We start with a nanobody, a single antibody domain of 124 residues, posed against a DNA primase from Streptomyces; the target chain shown may be just one domain of that protein. Everything said here about structure and binding is a structural model's prediction: plausible, but not tested at the bench.

Target: MALTDITASNVVQAIEEFDRLGRDAFLEQHGFGRARRYFLQHNGKFYDSKAILGVAHGYAAGHEVLSSSEFSGGEGHAVSLLRQLGFTVIDRPANGL

Starting design: DVQLVESGGGLVQPGGSLRLSCAYSGSISGIDDIDWYRQAPGKERELVAGIDLFGTSYADSTNYADSVKGRFTISRDSAKNTVYLQMNSLKPEDTAVYYCNALVFVGQVMSFYWGQGTQVTVSS

Folding the sequences together gives this model.
Amino acid sequence: MALTDITASNVVQAIEEFDRLGRDAFLEQHGFGRARRYFLQHNGKFYDSKAILGVAHGYAAGHEVLSSSEFSGGEGHAVSLLRQLGFTVIDRPANGL
Amino acid sequence: DVQLVESGGGLVQPGGSLRLSCAYSGSISGIDDIDWYRQAPGKERELVAGIDLFGTSYADSTNYADSVKGRFTISRDSAKNTVYLQMNSLKPEDTAVYYCNALVFVGQVMSFYWGQGTQVTVSS
Repeated sequence: MALTDITASNVVQAIEEFDRLGRDAFLEQHGFGRARRYFLQHNGKFYDSKAILGVAHGYAAGHEVLSSSEFSGGEGHAVSLLRQLGFTVIDRPANGL
Repeated sequence: DVQLVESGGGLVQPGGSLRLSCAYSGSISGIDDIDWYRQAPGKERELVAGIDLFGTSYADSTNYADSVKGRFTISRDSAKNTVYLQMNSLKPEDTAVYYCNALVFVGQVMSFYWGQGTQVTVSS
């Protein structure tokens, strides 16, 4: 199934679930590790980008939540899709001294 | 706030070894991971190795840049609040300032903390 079936509404649904459950419960329930490099920023809060997109896939009609290992191209692909949908994704600063 | 202090750098001959330490202190309960970066003269700072501090298992998760796999090992001693980078089979190309970095994620607020760095020089 293509990640391009995910809508901005699906991403908001995943964000709302994350807010309701809390980070650790959300990640554990869906089988995601903590993000290391890319974080979705939404309304001043930060979210694990890969986990959000994977869960958003499960909200799209006819799709299942993706596991961390099911992302082709890793976090870079997830980041590109989130940005294409209009979301801000923050890179972990490598030179943010 | 989190404070990071690197130590253990120095001058070493090619093929030698060094062990770097990254001591972390302050509000440490929110640290997700500690990474080692390095910056050689005229180059961008690059990731070397990382370790997850709050994994769901009894073993920490680690990752490495391809250029150091098999030669460098990241580990931690949680009793000492210290992350180590064991560097073996050192090459002149490993010459750089080495920095540790902490990712802190508490209450959906993300913060990053850097140490001041420790110099590693590999030269005959």

Residues are numbered sequentially along each chain, not by an antibody scheme.

How does the starting design sit? Its three binding loops, the CDRs, meet a surface rich in arginine. In CDR1, the binder's D32 forms salt bridges with the target's R23 and R34, while D33 and D35 pair with R92. In CDR2, D52 pairs with R36 and F54 packs on R34. CDR3 reaches a greasier patch: L103, F105 and M110 lie on F39, with F105 and M110 also on F46. Q108 hydrogen-bonds to D19 and Y47, and F112 covers R92 and P93. At the edge, framework residue W114 packs on A94, G96 and L97.

## F54Q/F112Q

What happens if two aromatic rings become polar amides? In CDR2, F54 packs on the target's R34; in CDR3, F112 packs on R92 and P93. F54Q and F112Q replace both.

Predicted binding is unchanged, so neither mutation is carried forward. Q54 still packs on R34, and Q112 hydrogen-bonds to R92, both side chain and backbone, while losing P93. Elsewhere, D33 gains a salt bridge with R36 and M110 loses I90. The new polar contacts may offset the lost ring contact.

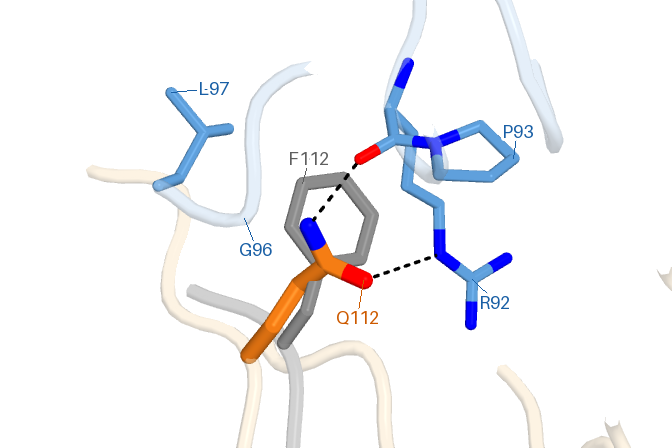
Close-up of F112Q near the target's R92, P93, G96 and L97, with the old side chain in gray, the new one in orange and the target's residues in blue. These views use one predicted model apiece and draw its polar contacts as dashes; the text goes by what most predictions agree on, which may be fewer bonds.

## N101R

Could a longer, charged side chain do more at position 101? N101, in CDR3, hydrogen-bonds to the target's R92. N101R puts a positive charge there.

The mutant comes out far behind in the prediction, and N101 stays. The model cannot settle R101 into a reliable position, so there are no new contacts to read. The likely reason is charge: arginine facing arginine should repel.

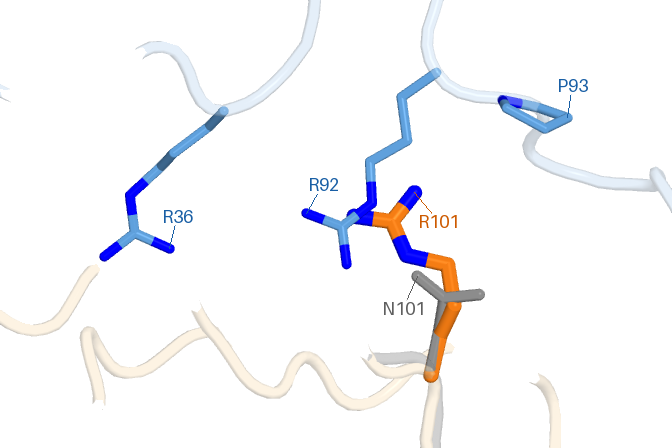
Close-up of N101R, laid onto the earlier design's pose, with the target's R36, R92 and P93.

## A102Y

Is there room for a large aromatic ring next door? A102, also in CDR3, makes only slight contact with the target's R92. A102Y adds a bulky phenol.

This is computed to be unfavorable, by a plain margin, and A102 is kept. The placement of Y102 is too uncertain to interpret. Its size may be the problem, since alanine asks for so little space.

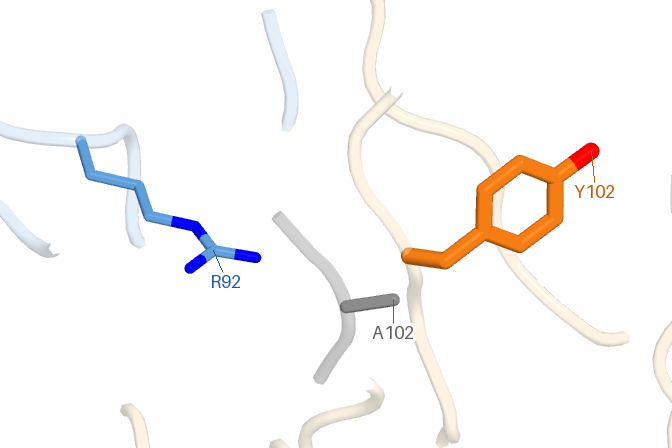
Close-up of A102Y beside the target's R92.

## D32G/L103F

Now change two loops at once. D32, in CDR1, holds salt bridges with the target's R23 and R34 and packs on R34; L103, in CDR3, packs on F39. What do D32G, which removes a side chain, and L103F, which enlarges one, do together?

The pair falls far behind the running best in the prediction, and both original residues remain. Neither new residue is placed reliably. Glycine cannot replace the acid's charge, which may contribute, but this mutant cannot divide the loss between its two mutations.

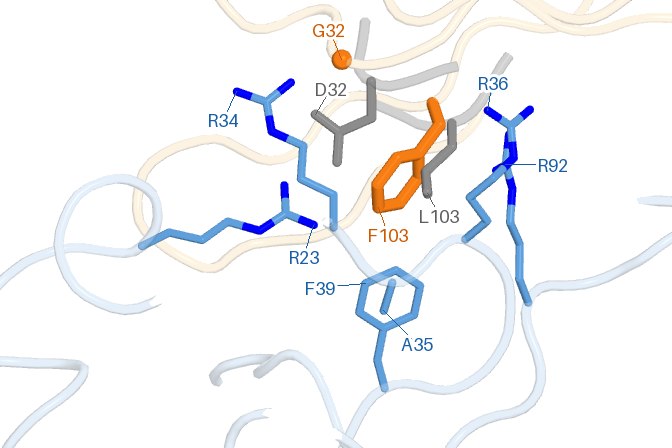
Close-up of L103F and D32G, with the target's R23, R34, A35, R36, F39 and R92.

## N101E

Return to N101 and its hydrogen bond to the target's R92. If a positive charge can be tried here, why not a negative one? N101E supplies it.

Predicted binding is unchanged, and the running best keeps N101. E101 does form a salt bridge with R92. Yet D33 and D35 already offer that arginine negative charge, so one more acid may add little.

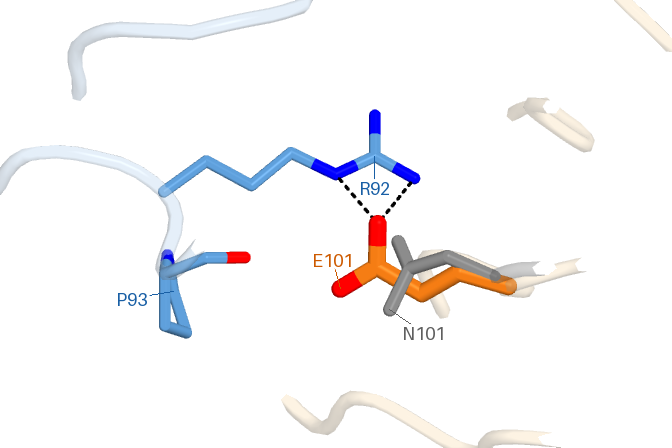
Close-up of N101E with the target's R92 and P93.

## N101D

Does a shorter acid behave differently? N101D again replaces the asparagine that hydrogen-bonds to the target's R92, this time with a side chain of nearly the same size.

It comes out level with the running best in the prediction, and is not adopted. D101 also makes a salt bridge with R92. As with glutamate, the charge suits the partner, but the site may already have enough of it.

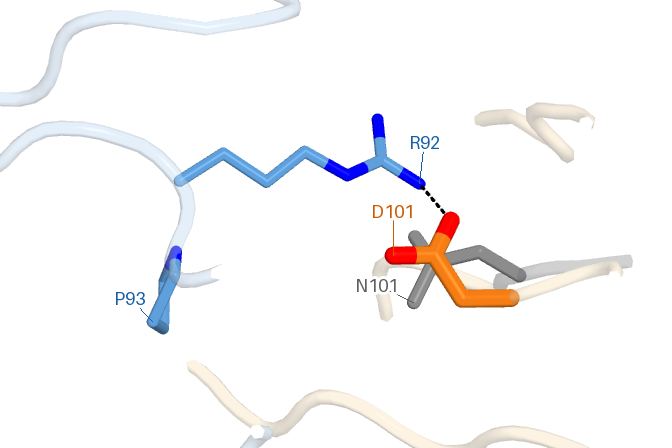
Close-up of N101D with the target's R92 and P93.

## D32R/Q108F

What if an acid is reversed in charge while a polar anchor turns greasy? D32 forms salt bridges with the target's R23 and R34. Q108, in CDR3, packs on F18, K45 and Y47, hydrogen-bonds to D19 and Y47, and shares a backbone-to-backbone hydrogen bond with F46. The mutations are D32R and Q108F.

Together they are computed to be strongly unfavorable, and both are dropped. The model gives no dependable placement for either side chain. R32 would face two arginines, and F108 cannot replace glutamine's side-chain hydrogen bonds; either could hurt, and the pair does not say which matters more.

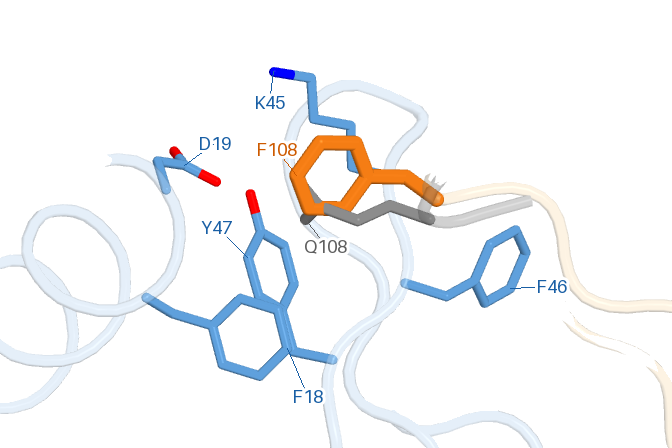
Close-up of Q108F, laid onto the earlier design's pose, with the target's F18, D19, K45, F46 and Y47.

## D33Y/F54Q

Can a tyrosine stand in for an acid among arginines? In CDR1, D33 forms a salt bridge with the target's R92; in CDR2, F54 packs on R34. D33Y and F54Q change both.

Predicted binding is unchanged, and neither mutation is kept. Y33 hydrogen-bonds to the backbone of R34 and packs on R34 and R36, while Q54 still packs on R34. The binder's D52 shifts its salt bridge from R36 to R34. Tyrosine's ring and hydroxyl may make up for the lost charge.

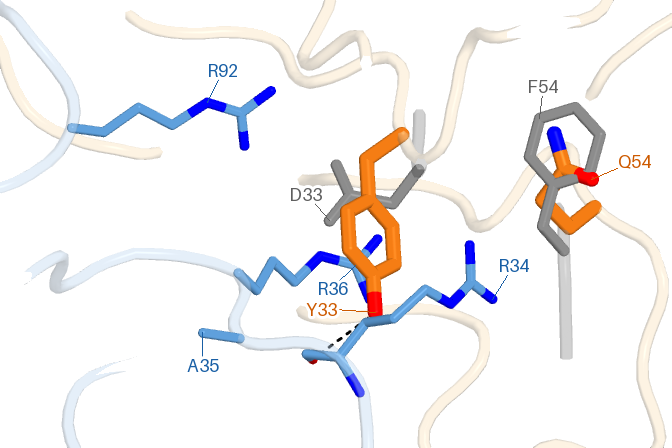
Close-up of D33Y and F54Q with the target's R34, A35, R36 and R92.

## F112W

Would a larger ring cover more at position 112? F112 packs on the target's R92 and P93, and F112W widens the aromatic surface.

The mutant neither gains nor loses ground in the prediction, so F112 stays. W112 keeps P93, reaches L97 and gives up R92, while M110 loses I90. One plausible reading is an even trade of one nonpolar contact for another.

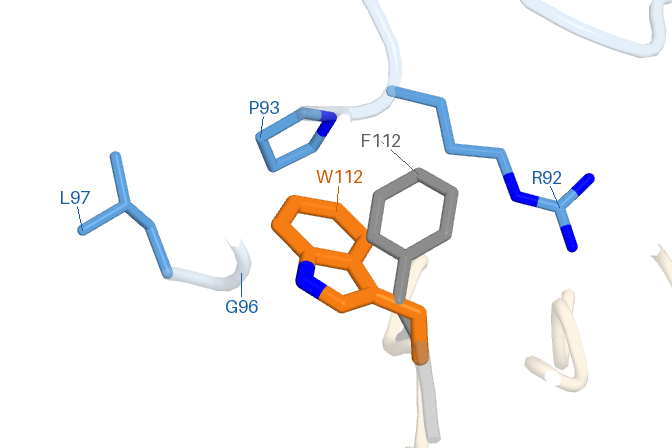
Close-up of F112W with the target's R92, P93, G96 and L97.

## F112E

The same F112 sits on an arginine, R92, as well as on P93. Would a negative charge serve better than a ring? F112E asks exactly that.

Predicted binding is reduced, and the phenylalanine is retained. The model is unsure where E112 goes, so no salt bridge can be claimed. A full charge may pay too high a price for leaving water beside the nonpolar P93.

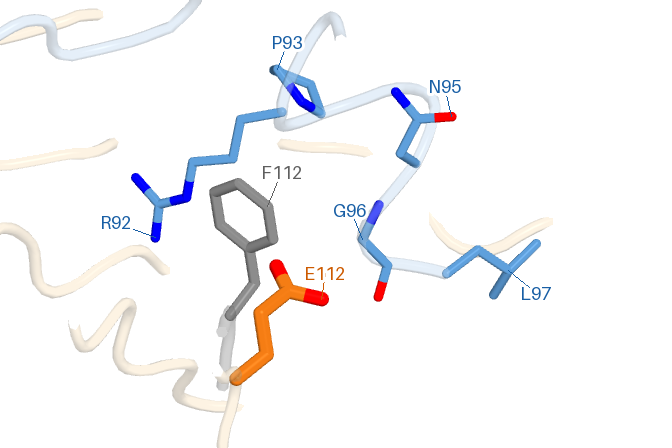
Close-up of F112E with the target's R92, P93, N95, G96 and L97.

## D52Y/L103N

Consider another charged contact and another greasy one. D52, in CDR2, forms a salt bridge with the target's R36, and L103 packs on F39. What follows from D52Y and L103N?

The mutant comes out behind in the prediction, plainly so, and both mutations are discarded. Neither new side chain has a trustworthy position. Polar N103 is a poorer match for F39 than leucine, which may matter, but the share owed to each mutation is unknown.

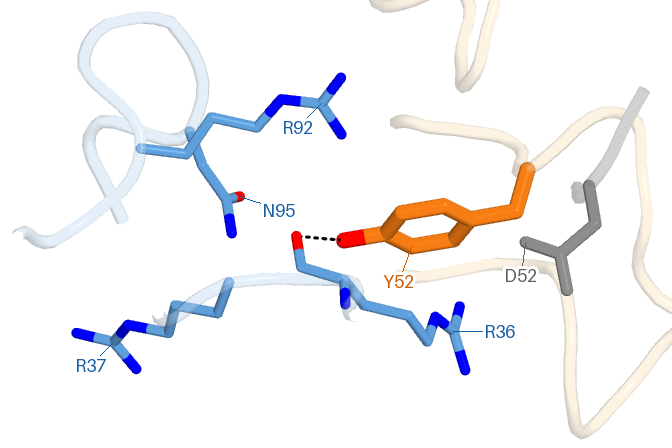
Close-up of D52Y with the target's R36, R37, R92 and N95.

## I51Y/N101V

What if a quiet CDR2 position gains a ring while N101 loses its polarity? I51 makes only marginal contact with the target's R36, whereas N101 hydrogen-bonds to R92. The mutations are I51Y and N101V.

This pair is computed to be very unfavorable, and the running best is untouched. Neither residue is modelled with confidence. Valine's side chain cannot hydrogen-bond to R92, which may be part of the loss, though the bulk of Y51 could be another part.

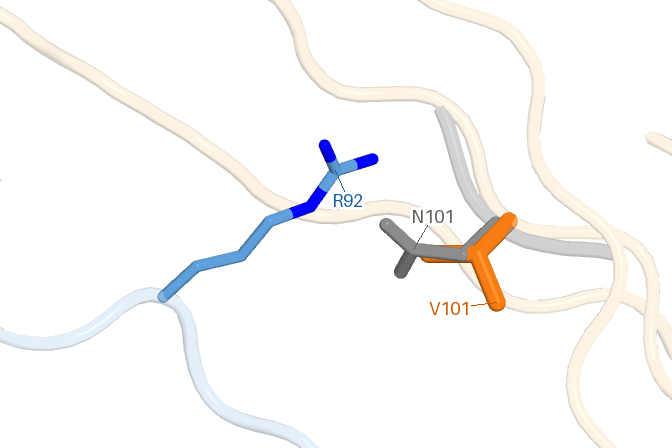
Close-up of N101V, laid onto the earlier design's pose, with the target's R92.

## D32V

Take D32 alone. Its salt bridges with the target's R23 and R34 look well matched. What happens when D32V swaps the acid for a small greasy side chain?

Predicted binding is improved, and V32 becomes part of the running best. Both salt bridges disappear, leaving a hydrogen bond from the backbone of V32 to R34. Elsewhere, D33 gains packing on R36, F112 on F39 and W114 on P93, while F105 loses F39 and F46 and Q108 loses F18. These mixed changes do not clearly explain the gain.

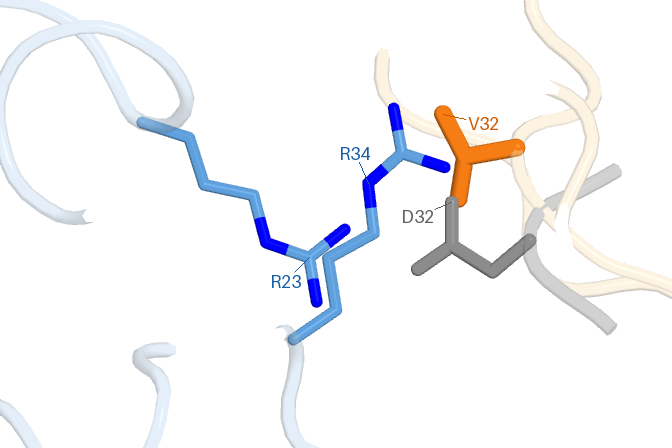
Close-up of D32V with the target's R23 and R34.

## Q108G/M110I

From this new running best, what do two CDR3 mutations do? Q108 now hydrogen-bonds to the backbone of the target's D19, and M110 packs on R23, F39 and F46. Q108G strips away a side chain; M110I exchanges a flexible greasy one for a branched one.

The mutant is computed to be unfavorable by a plain margin, and neither mutation is carried forward. I110 keeps all three of M110's packing partners and W114 gains G96, but G108 is left with only a faint touch on K45. Losing glutamine's hydrogen bond is a likely cause, though the two mutations were not separated.

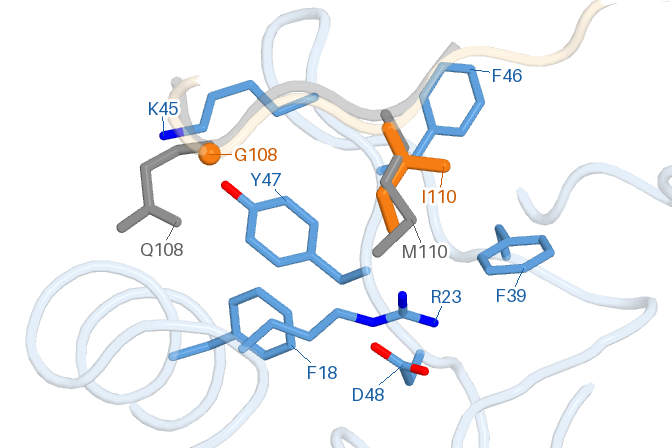
Close-up of M110I and Q108G with the target's F18, R23, F39, K45, F46, Y47 and D48.

## V32D/M110A

Suppose the acid returns at position 32 while position 110 shrinks? V32 offers its backbone hydrogen bond to the target's R34, and M110 packs on R23, F39 and F46. The mutations are V32D and M110A.

The mutant comes out far ahead in the prediction, and both mutations join the running best. D32 recovers its salt bridges with R23 and R34, while A110 still packs on F39 and F46. F105 regains those same two phenylalanines, Q108 regains F18, and N63 loses R36. The smaller A110 may leave F105 more room.

Which mutation deserves the credit? Against the V32 design, we cannot say. But D32 is also the starting residue, so this design differs from the start only by M110A.

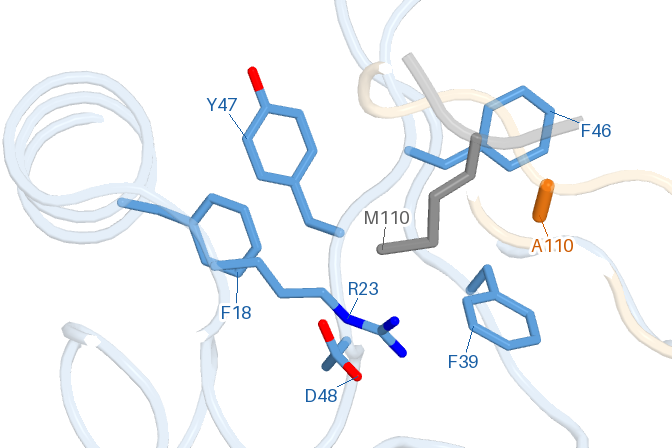
Close-up of M110A with the target's F18, R23, F39, F46, Y47 and D48.

## I28T

Does a CDR1 residue that makes no steady contact with the target matter? I28 is one, and I28T makes it more polar.

Predicted binding is unchanged, and I28 stays. T28 makes no steady contact either, which fits the flat result.

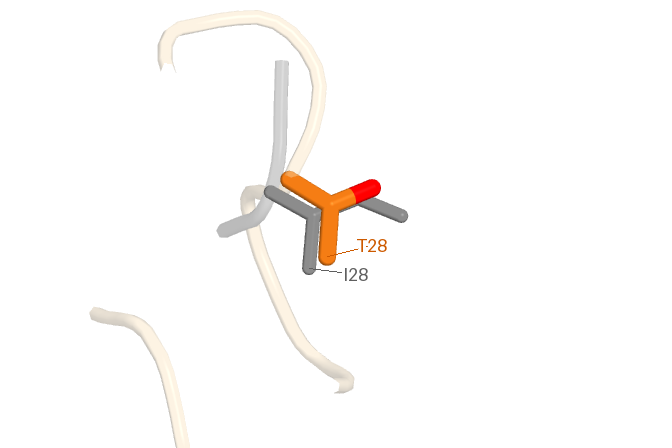
Close-up of I28T, with no target residue near enough to be drawn.

## V106A

Can the same be asked within CDR3? V106 lies in the busiest loop, yet has no steady contact with the target. V106A trims it.

The mutant draws level with the running best, and the valine is kept. A106 also makes no steady contact, so the interface has little to register.

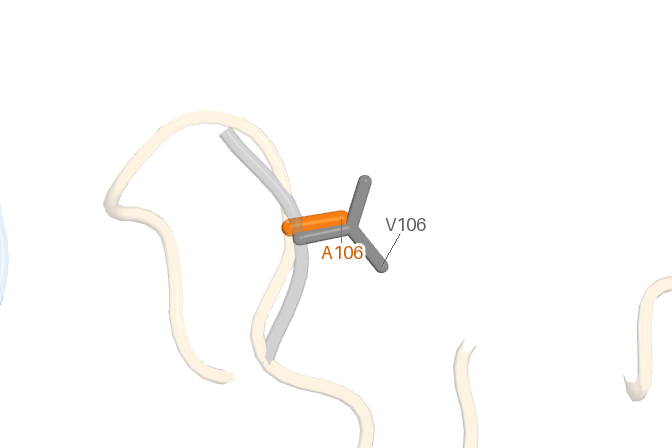
Close-up of V106A, with no target residue near enough to be drawn.

## I34M

What about a residue at the margin of contact? I34, in CDR1, only grazes the target's R36. I34M offers a longer, more flexible side chain.

The prediction finds no real difference, and I34 remains. M34 grazes both R36 and R92, and W114 gains packing on G96, but N101 loses its backbone hydrogen bond to R92. Small gains and losses may cancel.

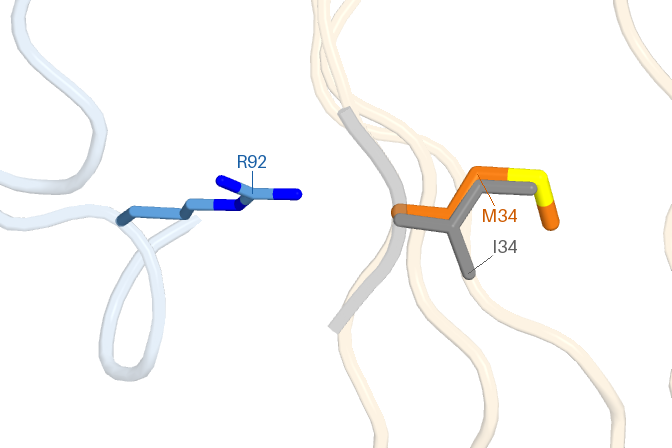
Close-up of I34M with the target's R92.

## D52S/L53F

Is the salt bridge between D52 and the target's R36 essential? D52S removes its charge, and L53F enlarges a CDR2 neighbor that has no steady target contact.

Predicted binding is unchanged, and neither mutation is adopted. S52 makes only light contact with R36, F53 makes no steady contact, D33 loses its packing on R36 and W114 gains G96. Other acids near R36 may cover for the missing one.

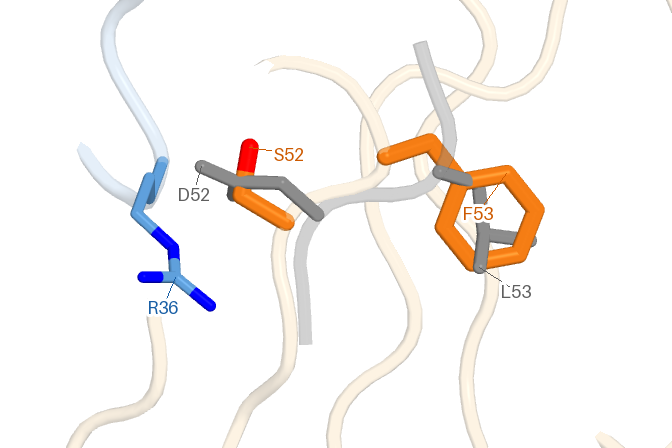
Close-up of D52S and L53F with the target's R36.

## What this target wants from a binder

The best design overall is the V32D/M110A mutant, predicted to bind far better than the start, from which it differs by M110A alone.

Final design: DVQLVESGGGLVQPGGSLRLSCAYSGSISGIDDIDWYRQAPGKERELVAGIDLFGTSYADSTNYADSVKGRFTISRDSAKNTVYLQMNSLKPEDTAVYYCNALVFVGQVASFYWGQGTQVTVSS

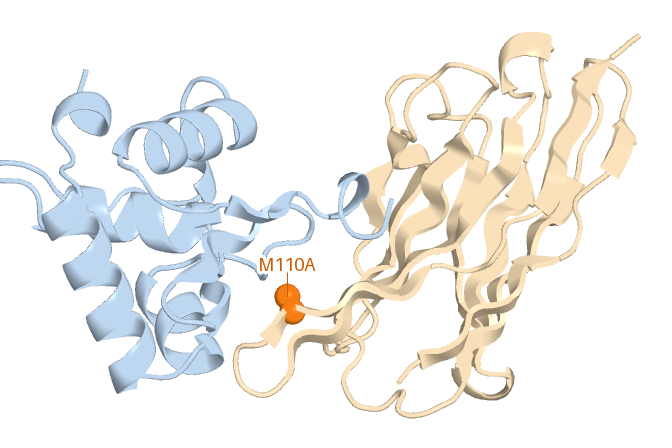
The whole final complex, with the target in pale blue, the binder in pale orange and the side chains that differ from the start shown as orange spheres.

What do the predictions favor? First, negative charge facing the target's arginines. In the final design D32 pairs with R23 and R34, D33 and D35 with R36 and R92, and D52 with R36. No single one of these is proven essential: D32V helps in the starting background, while D33Y and D52S, each within a pair, cost nothing. D35 was never varied.

Second, a greasy CDR3 surface that is not overfilled. F105 and L103 pack on F39, and F105 also on F46. Beside them, position 110 favors small alanine over methionine, the clearest single lesson here. Both changes at L103 sit in losing pairs, so keeping leucine is prudent rather than proven.

Third, polar side chains at two CDR3 positions. Q108 reaches D19 and K45, and both mutants that replace it lose ground, though always alongside another mutation. At 101, facing R92, asparagine, aspartate and glutamate are predicted to serve about equally well.

Fourth, an uncharged side chain at 112, near R92 and P93. Phenylalanine and tryptophan come out level, and glutamine is tolerated alongside F54Q.

What should be avoided? Arginine at 101 is the clearest case, and arginine at 32 is suspect for the same reason of charge. Glutamate at 112 and tyrosine at 102 are also disfavored. Positions 28 and 106, which lack steady contact, offer little to gain from the mutations seen here.